Student: The target is a NIPSNAP domain-containing protein from a Candidatus Rokubacteria bacterium, and the binder is an antibody Fv, numbered sequentially along each chain.

Target: MGRIISIHEYDVKPGISAEQFEHALRDAEARGLLQLPGLVAHHFVKGAKGVRSGAYAAVWIYESREAWERLWGTPEHPRPPQEYPDTWKVWEEELLAPLLRDHPDRTRFTAYEELKGFGAG

Starting design: VH: QVQLQQPGAELVKPGASVKLSCKASGYTFTDYIMHWVKQRPGHGLEWIGEIIPRYGVINYNEKIQKKATLTADKSSSTAFMQLSSLTSEDSAVYYCARRDIMTRSVVWGAGTTVTVSS VL: DILLTQSPAILSVSPGERVSFSCRASQSVNQILHWYQQRTNGSPRLLIKYATQSLSGIPSRFSGSGSGTDFTLSINSVESEDIANYYCQQSYSYPKTFGSGTKLEIK

Predicted starting complex, target first:
Amino acid sequence: MGRIISIHEYDVKPGISAEQFEHALRDAEARGLLQLPGLVAHHFVKGAKGVRSGAYAAVWIYESREAWERLWGTPEHPRPPQEYPDTWKVWEEELLAPLLRDHPDRTRFTAYEELKGFGAG
Amino acid sequence: QVQLQQPGAELVKPGASVKLSCKASGYTFTDYIMHWVKQRPGHGLEWIGEIIPRYGVINYNEKIQKKATLTADKSSSTAFMQLSSLTSEDSAVYYCARRDIMTRSVVWGAGTTVTVSS
Amino acid sequence: DILLTQSPAILSVSPGERVSFSCRASQSVNQILHWYQQRTNGSPRLLIKYATQSLSGIPSRFSGSGSGTDFTLSINSVESEDIANYYCQQSYSYPKTFGSGTKLEIK
Repeated sequence: MGRIISIHEYDVKPGISAEQFEHALRDAEARGLLQLPGLVAHHFVKGAKGVRSGAYAAVWIYESREAWERLWGTPEHPRPPQEYPDTWKVWEEELLAPLLRDHPDRTRFTAYEELKGFGAG
Repeated sequence: QVQLQQPGAELVKPGASVKLSCKASGYTFTDYIMHWVKQRPGHGLEWIGEIIPRYGVINYNEKIQKKATLTADKSSSTAFMQLSSLTSEDSAVYYCARRDIMTRSVVWGAGTTVTVSS
Repeated sequence: DILLTQSPAILSVSPGERVSFSCRASQSVNQILHWYQQRTNGSPRLLIKYATQSLSGIPSRFSGSGSGTDFTLSINSVESEDIANYYCQQSYSYPKTFGSGTKLEIK
């Protein structure tokens, strides 16, 4: 019953500057491409330390497992790419793909289910 | 509706350069990638590269990177491909293309036939 | 680069026959593979995207299947207007690549 928190790790193509990549992120927000049913928040982040130091990621927060599965299917029966929301396809194919080392479909991610009853702010 | 206009033909001499145009209409030009594709007679299709007009980001097929230069003019909604140091191997039809989200298909220009004649 | 190998180079069939076009990728492209038709003197026309997804305005006799490395485009009853070259194309990895093509002829 907790929220789903998905973390997508981006490997930016050599030769693409931080300014270019971050400008595309801001354009995606300004164009409303990241507004999906049940997606309640997102955060674009850059690694401050560790194995992903200097590397970009996105944190996607969904209101519930049910909402997340409505968008993307179940782990056993994932939604095929042709059924993705049109705005998400624009985000992945028009903004991300030309800036990433590999196609966004190859982006490493983990979707975590939030453990309810934890955290104090 | 989305349209991509390309001139029909260009006759050029070996060693020269040519700048091919692709004029876009019916959408916000700066929001989408423009792709370029080469087709030589008797050969298949070859992806040349792409440009994102808003950011000026360009990805080339590295096999042909020194041959082609992609640019875009936002004010005229026109993408350009300059081909330099032309040889007979550059004689081909050159297409521009972009994704059409409303139809979920791809819009192609009619292609420009470049003939390099000695 | 991901090489897409199409076989055979030429298919010669009679009207009404079922025909299949093969495309093999040198490494997995998952389902990020698309099929194009190109008639003589025409621009390429997208027939199937994401290996299996049909498109509005494309006759239902066209279908696609496959995932990973082996892909098939099928026409379940060939018509004379289907005379064309057929290409597969992957956009899974840069550079984007097209297959060598299969020419469909009608006997």

How does it sit?

Tutor: All the structures and outcomes here come from computation, not measurement. VH CDR-H2 lies against target His23, Ala24 and Asp27 and reaches Pro98 and Leu99. CDR-H3 meets a helical stretch bearing target Asp86, Val90, Glu93 and Glu94. VL touches target Gln82, Ala97, Asp105 and Arg106. This design is our first incumbent.

Student: Does binding rise with lysine in place of both VH Ile33 and VL Tyr92?

Tutor: No, it is predicted to fall sharply. Ile33 rests against target Glu94 and Pro98, and Tyr92 against target Arg106. Lysines may replace that packing poorly, but the variant has no reliable pose, and neither swap can be blamed alone.

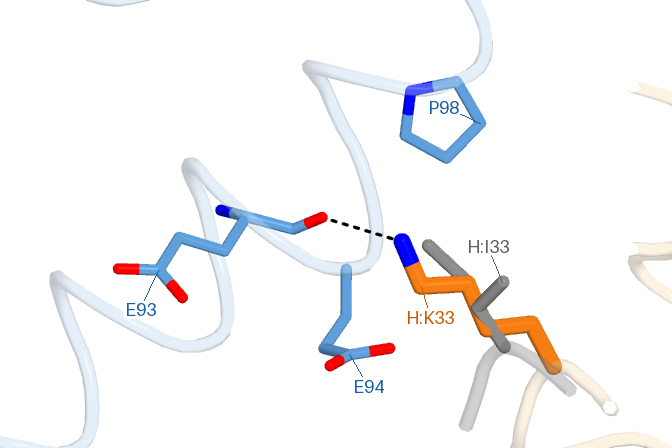
Lysine in place of VH Ile33 near target Glu93, Glu94 and Pro98, with the old side chain gray, the new orange and target residues blue. In every panel, a dashed line is a polar contact in that particular model; the discussion ignores those that don't recur across predictions.

Student: Would lysine in place of VH Arg99 make the binder better?

Tutor: Probably not; predicted binding looks unchanged. Arginine forms salt bridges with target Glu93 and Glu94, whereas lysine only grazes Glu94. The contacts don't explain why that loss costs so little. Arg99 stays.

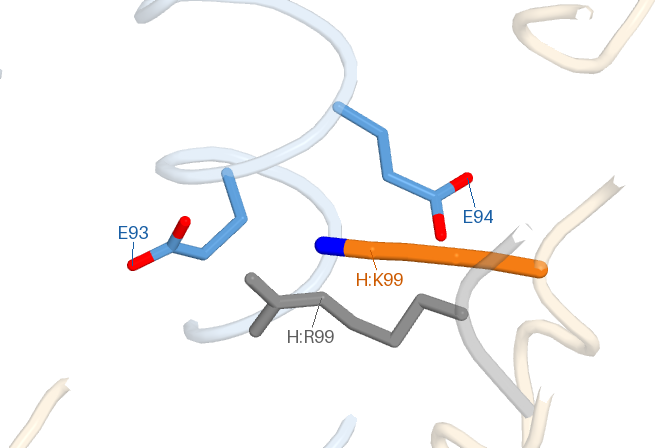
Lysine in place of VH Arg99, beside target Glu93 and Glu94.

Student: Which way does binding move with phenylalanine in place of VH Tyr32?

Tutor: Nowhere; the prediction stays flat. Tyrosine brushes target Glu94, and phenylalanine brushes Glu94 and Arg31, so the hydroxyl seems to contribute little. The incumbent stands.

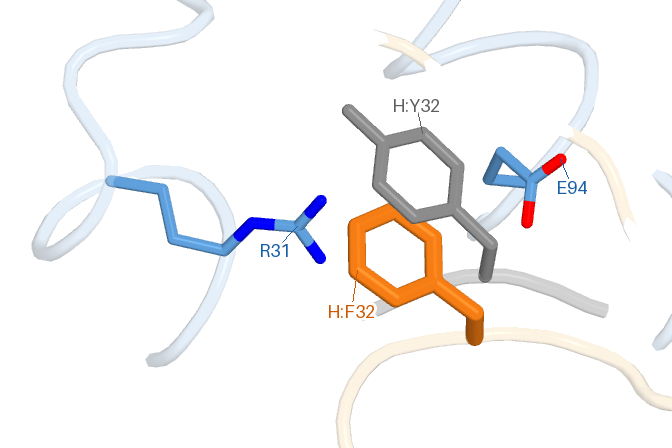
Phenylalanine in place of VH Tyr32, near target Arg31 and Glu94.

Student: Does binding rise with glutamine in place of VH Ile33 and alanine in place of VH Tyr55?

Tutor: No, modelled binding drops steeply, leaving no trustworthy pose. Glutamine makes the side chain against target Pro98 polar. Alanine removes a ring that covers target His23 and Ala24, along with the hydrogen bond to Asp27. Either could be responsible.

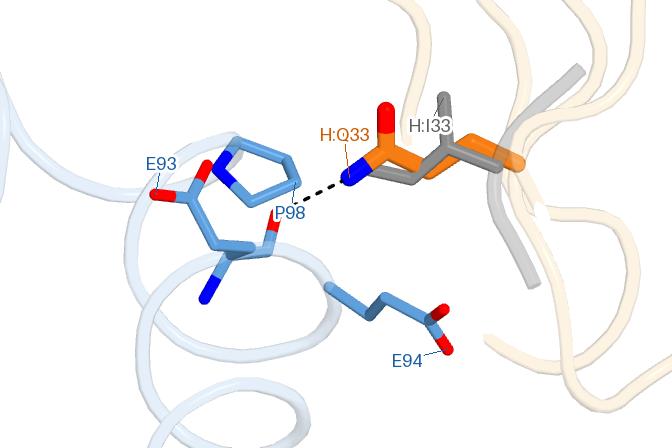
Glutamine in place of VH Ile33, with target Glu93, Glu94 and Pro98.

Student: Would phenylalanine in place of VH Ile52 improve the binder?

Tutor: Probably not; it is predicted to be far worse. Isoleucine nestles against target Pro98, and the variant cannot be placed with confidence. Both side chains are hydrophobic, so the ring's bulk or shape is the likely trouble.

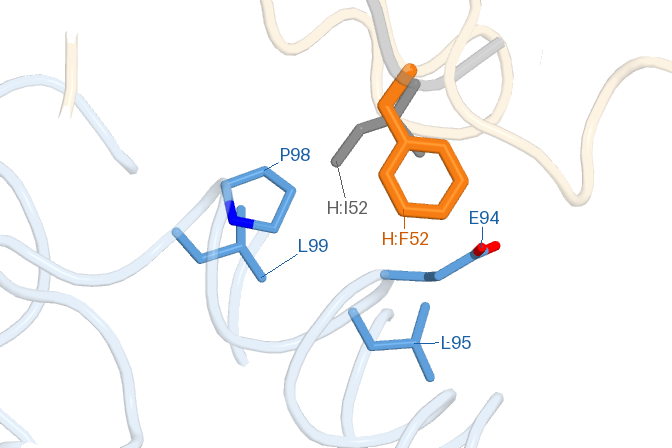
Phenylalanine in place of VH Ile52, among target Glu94, Leu95, Pro98 and Leu99.

Student: Where does binding go with lysine in place of VH Arg54?

Tutor: Upward, in the prediction. Lysine keeps the salt bridge to target Asp27 and adds packing against His23 and Asp27. Its slimmer tip may fit this helix better. This variant becomes the incumbent.

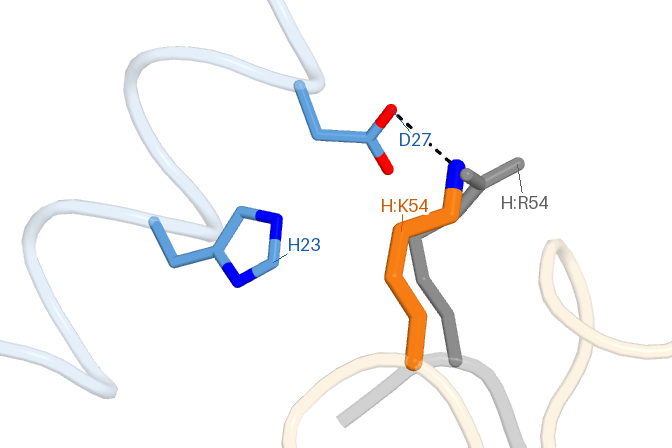
Lysine in place of VH Arg54, beside target His23 and Asp27.

Student: Does binding rise with glutamate in place of VH Tyr55?

Tutor: No, it is expected to fall a long way, and no dependable pose emerges. Tyrosine lies across target His23, Ala24 and Asp27. Glutamate gives up the ring and probably brings a repelling negative charge toward Asp27.

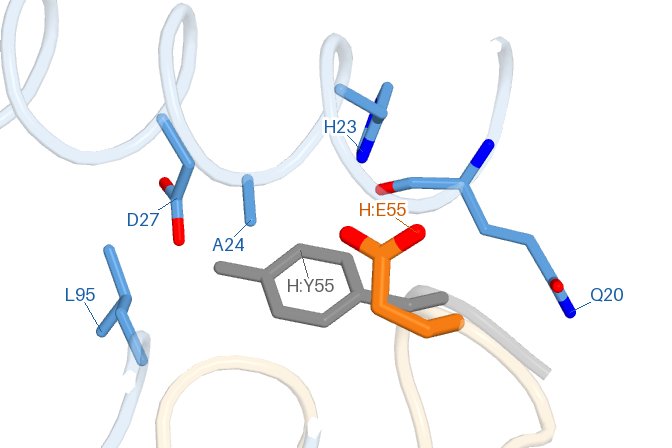
Glutamate in place of VH Tyr55, near target His23, Ala24 and Asp27.

Student: Would glutamate in place of VH Asp31 help?

Tutor: Probably not; computed binding looks worse. Glutamate gains a salt bridge to target Arg31, but the backbone hydrogen bond and packing with that residue disappear. The charge pair may not repay the altered fit.

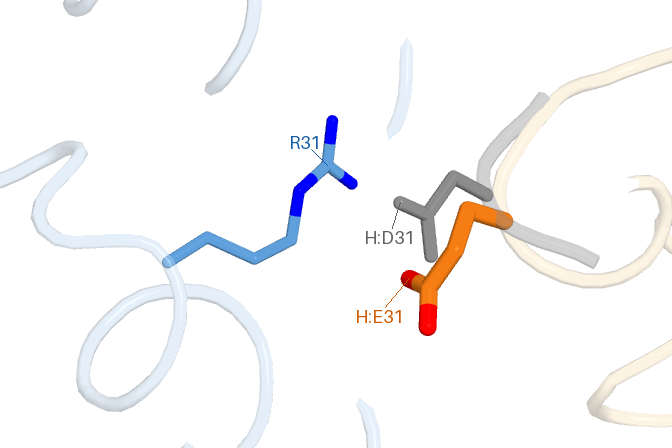
Glutamate in place of VH Asp31, beside target Arg31.

Student: Which way does binding move with asparagine in place of VL Gln31 and leucine in place of VL Tyr94?

Tutor: Sharply downward, by prediction. Gln31 only skims target Pro80 and Gln82, as Tyr94 does target Lys13, Ala97 and Pro98. Such light contacts don't explain the drop, and the variant's pose is uncertain.

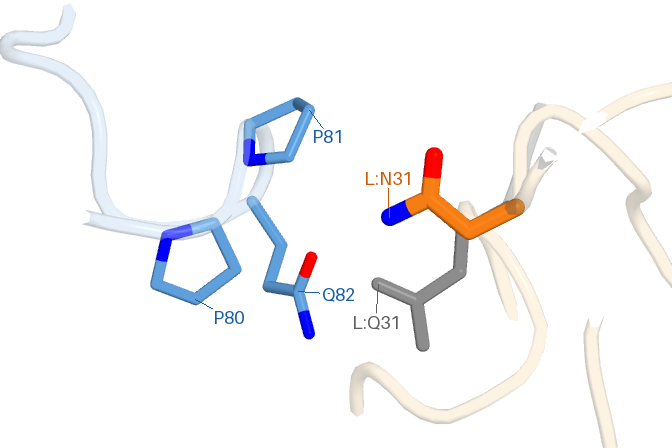
Asparagine in place of VL Gln31, overlaid on the earlier pose near target Pro80, Pro81 and Gln82.

Student: Does binding rise with glutamine in place of VH Gly56 and histidine in place of VL Ser91?

Tutor: No, it is predicted to stay level. VH position 56 grazes target Gln20 either way. Serine brushes target His103, while histidine presses against target Glu93 and hydrogen-bonds to it. Stripping water from those polar groups may offset the gain. Neither swap is kept.

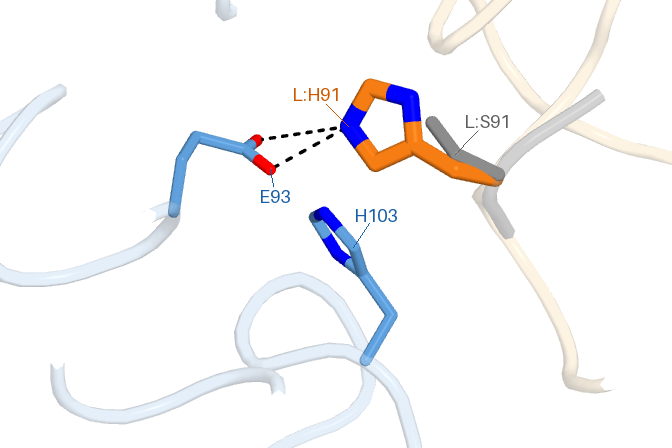
Histidine in place of VL Ser91, with target Glu93 and His103.

Student: Would arginine in place of VH Thr103 make the binder better?

Tutor: Probably, yes, and the predicted gain is large. Neither residue holds a contact with the target, but the neighbours gain some: VH Ile101 now meets target Lys89 and Glu93, and VH Met102 meets Asp86. Some contacts from VH Asp31, Ile33 and Lys54 lapse. Arginine may reposition CDR-H3 or complement the acidic helix from a distance. This is the new incumbent.

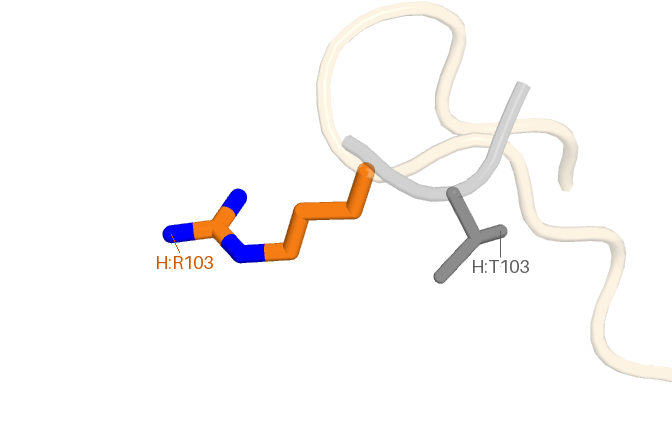
Arginine in place of VH Thr103, with no target residue near enough to draw.

Student: Where does binding go with glutamate in place of VL Gln53 and tryptophan in place of VL Tyr94?

Tutor: Downward, as modelled. Glutamate loses glutamine's packing and hydrogen bond with target Gln82, and tryptophan loses tyrosine's seat on target Ala97 and Pro98. VL Gln31 gains a hydrogen bond to Gln82, but VL Tyr92 loses one to target Asp105. Either swap could account for the decline.

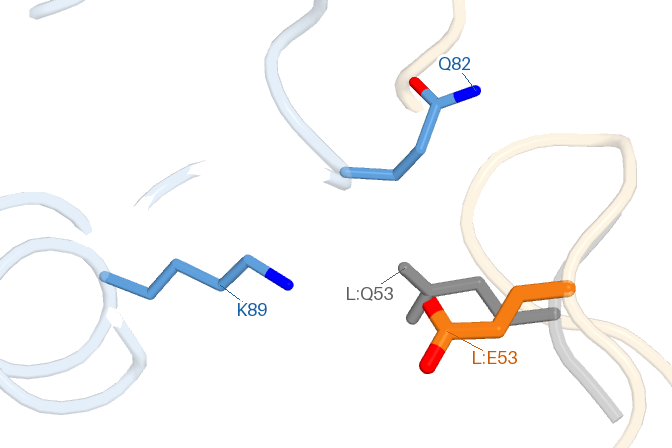
Glutamate in place of VL Gln53, near target Gln82 and Lys89.

Student: Does binding rise with glycine in place of VH Arg104 and threonine in place of VL Gln31?

Tutor: Yes, predicted binding rises. Glycine gives up a salt bridge to target Asp86, and VH Arg99 loses its bridge to Glu94. However, threonine keeps the packing against target Gln82 and adds a hydrogen bond, while VL Tyr50 gains both kinds of contact with target Glu93. The credit cannot be divided, and both swaps enter the incumbent.

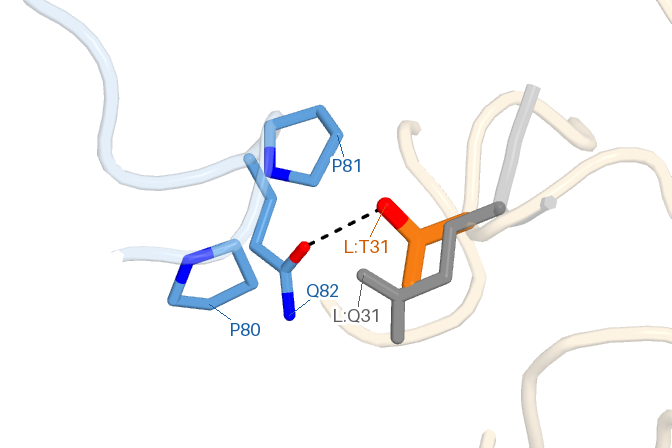
Threonine in place of VL Gln31, beside target Pro80, Pro81 and Gln82.

Student: Would alanine in place of VH Met102 improve the binder?

Tutor: Probably not; the prediction is worse. Methionine spans target Asp86, Thr87 and Val90. Alanine sits against Lys89 and Val90, while VH Ile101 loses its hold on both. The longer side chain seems to help seat the loop.

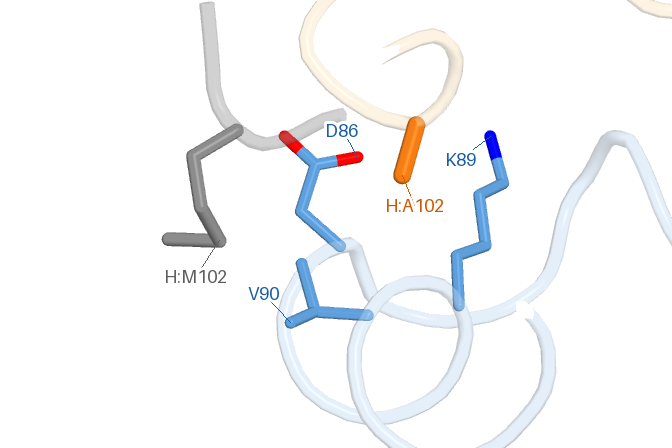
Alanine in place of VH Met102 near target Asp86, Lys89 and Val90, with the old binder overlaid on the new pose.

Student: Which way does binding move with threonine in place of VH Arg99 and alanine in place of VH Met102?

Tutor: Downward, by computation. Threonine loses the salt bridge to target Glu93, alanine again shifts to Lys89 and Val90, and VH Ile101 loses packing. Since the alanine hurts by itself, threonine's share is unclear.

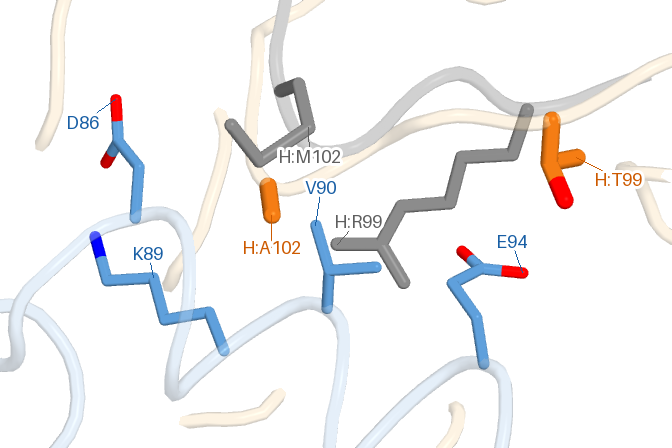
Alanine in place of VH Met102 and threonine in place of VH Arg99 near target Asp86, Lys89, Val90 and Glu94, with the old binder overlaid on the new pose.

Student: Does binding rise with asparagine in place of VH Glu50 and glycine in place of VH Tyr55?

Tutor: No, it is expected to fall. Asparagine loses only a glancing contact with target Pro98, whereas glycine abandons target His23, Ala24 and Asp27. The missing ring is a plausible cause, though this pair doesn't isolate it.

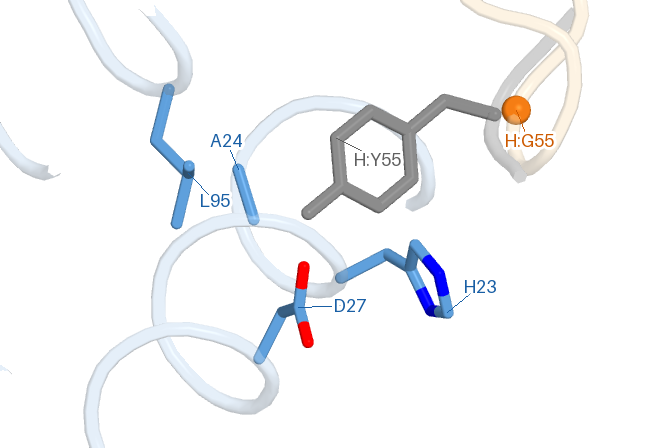
Glycine in place of VH Tyr55, near target His23, Ala24, Asp27 and Leu95.

Student: Would arginine in place of VH Tyr55 make the binder better?

Tutor: Probably not; modelled binding is about the same. Arginine keeps the backbone hydrogen bond with target Gln20 and the packing across His23, Ala24 and Asp27, trading the hydrogen bond to Asp27 for a salt bridge. A long cationic side chain apparently can stand in for the ring. Tyr55 stays.

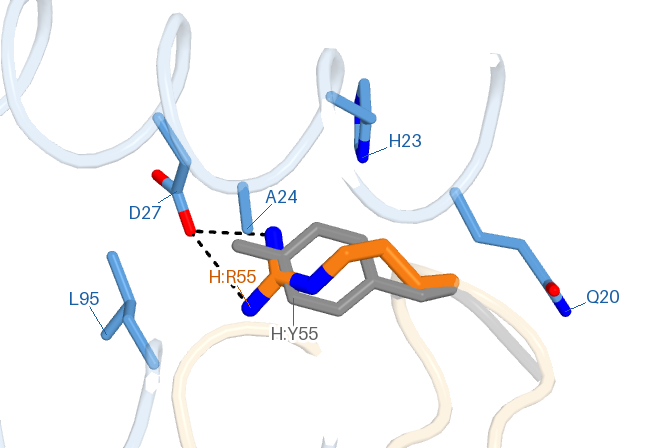
Arginine in place of VH Tyr55, with target Gln20, His23, Ala24 and Asp27.

Student: Which design comes out best?

Tutor: The one with lysine in place of VH Arg54, arginine in place of VH Thr103, glycine in place of VH Arg104 and threonine in place of VL Gln31. It is predicted to bind far better than the starting design, with a confidently modelled interface.

Final design: VH: QVQLQQPGAELVKPGASVKLSCKASGYTFTDYIMHWVKQRPGHGLEWIGEIIPKYGVINYNEKIQKKATLTADKSSSTAFMQLSSLTSEDSAVYYCARRDIMRGSVVWGAGTTVTVSS VL: DILLTQSPAILSVSPGERVSFSCRASQSVNTILHWYQQRTNGSPRLLIKYATQSLSGIPSRFSGSGSGTDFTLSINSVESEDIANYYCQQSYSYPKTFGSGTKLEIK

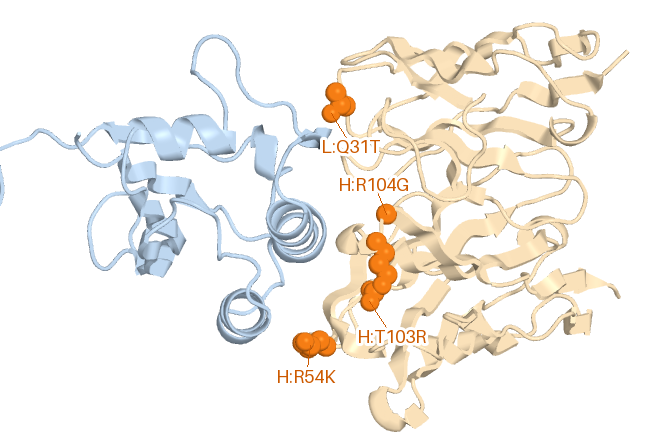
The whole final complex, with the target pale blue, the binder pale orange and the changed side chains as orange spheres.

Student: So what does this target want from a binder?

Tutor: Around target His23 and Asp27, the predictions favor lysine at VH 54 and, at VH 55, a large side chain that both packs and bonds to Asp27, such as tyrosine or arginine. At target Glu94 and Pro98, they favor keeping VH Ile52 and, on paired evidence only, VH Ile33 and VL Tyr94.

Along target Asp86 to Glu94, they favor hydrophobic packing from VH Ile101 and Met102, apparently helped indirectly by Arg103. Target Gln82 seems to suit neutral hydrogen-bonding partners, VL Thr31 and Gln53, though the threonine's gain comes only alongside VH Gly104.

They argue against glutamate at VH 31 or 55, a bulky ring at VH 52 and trimming VH Met102. They also caution against judging by salt bridges alone, since a variant here can gain one and decline, or lose some and improve.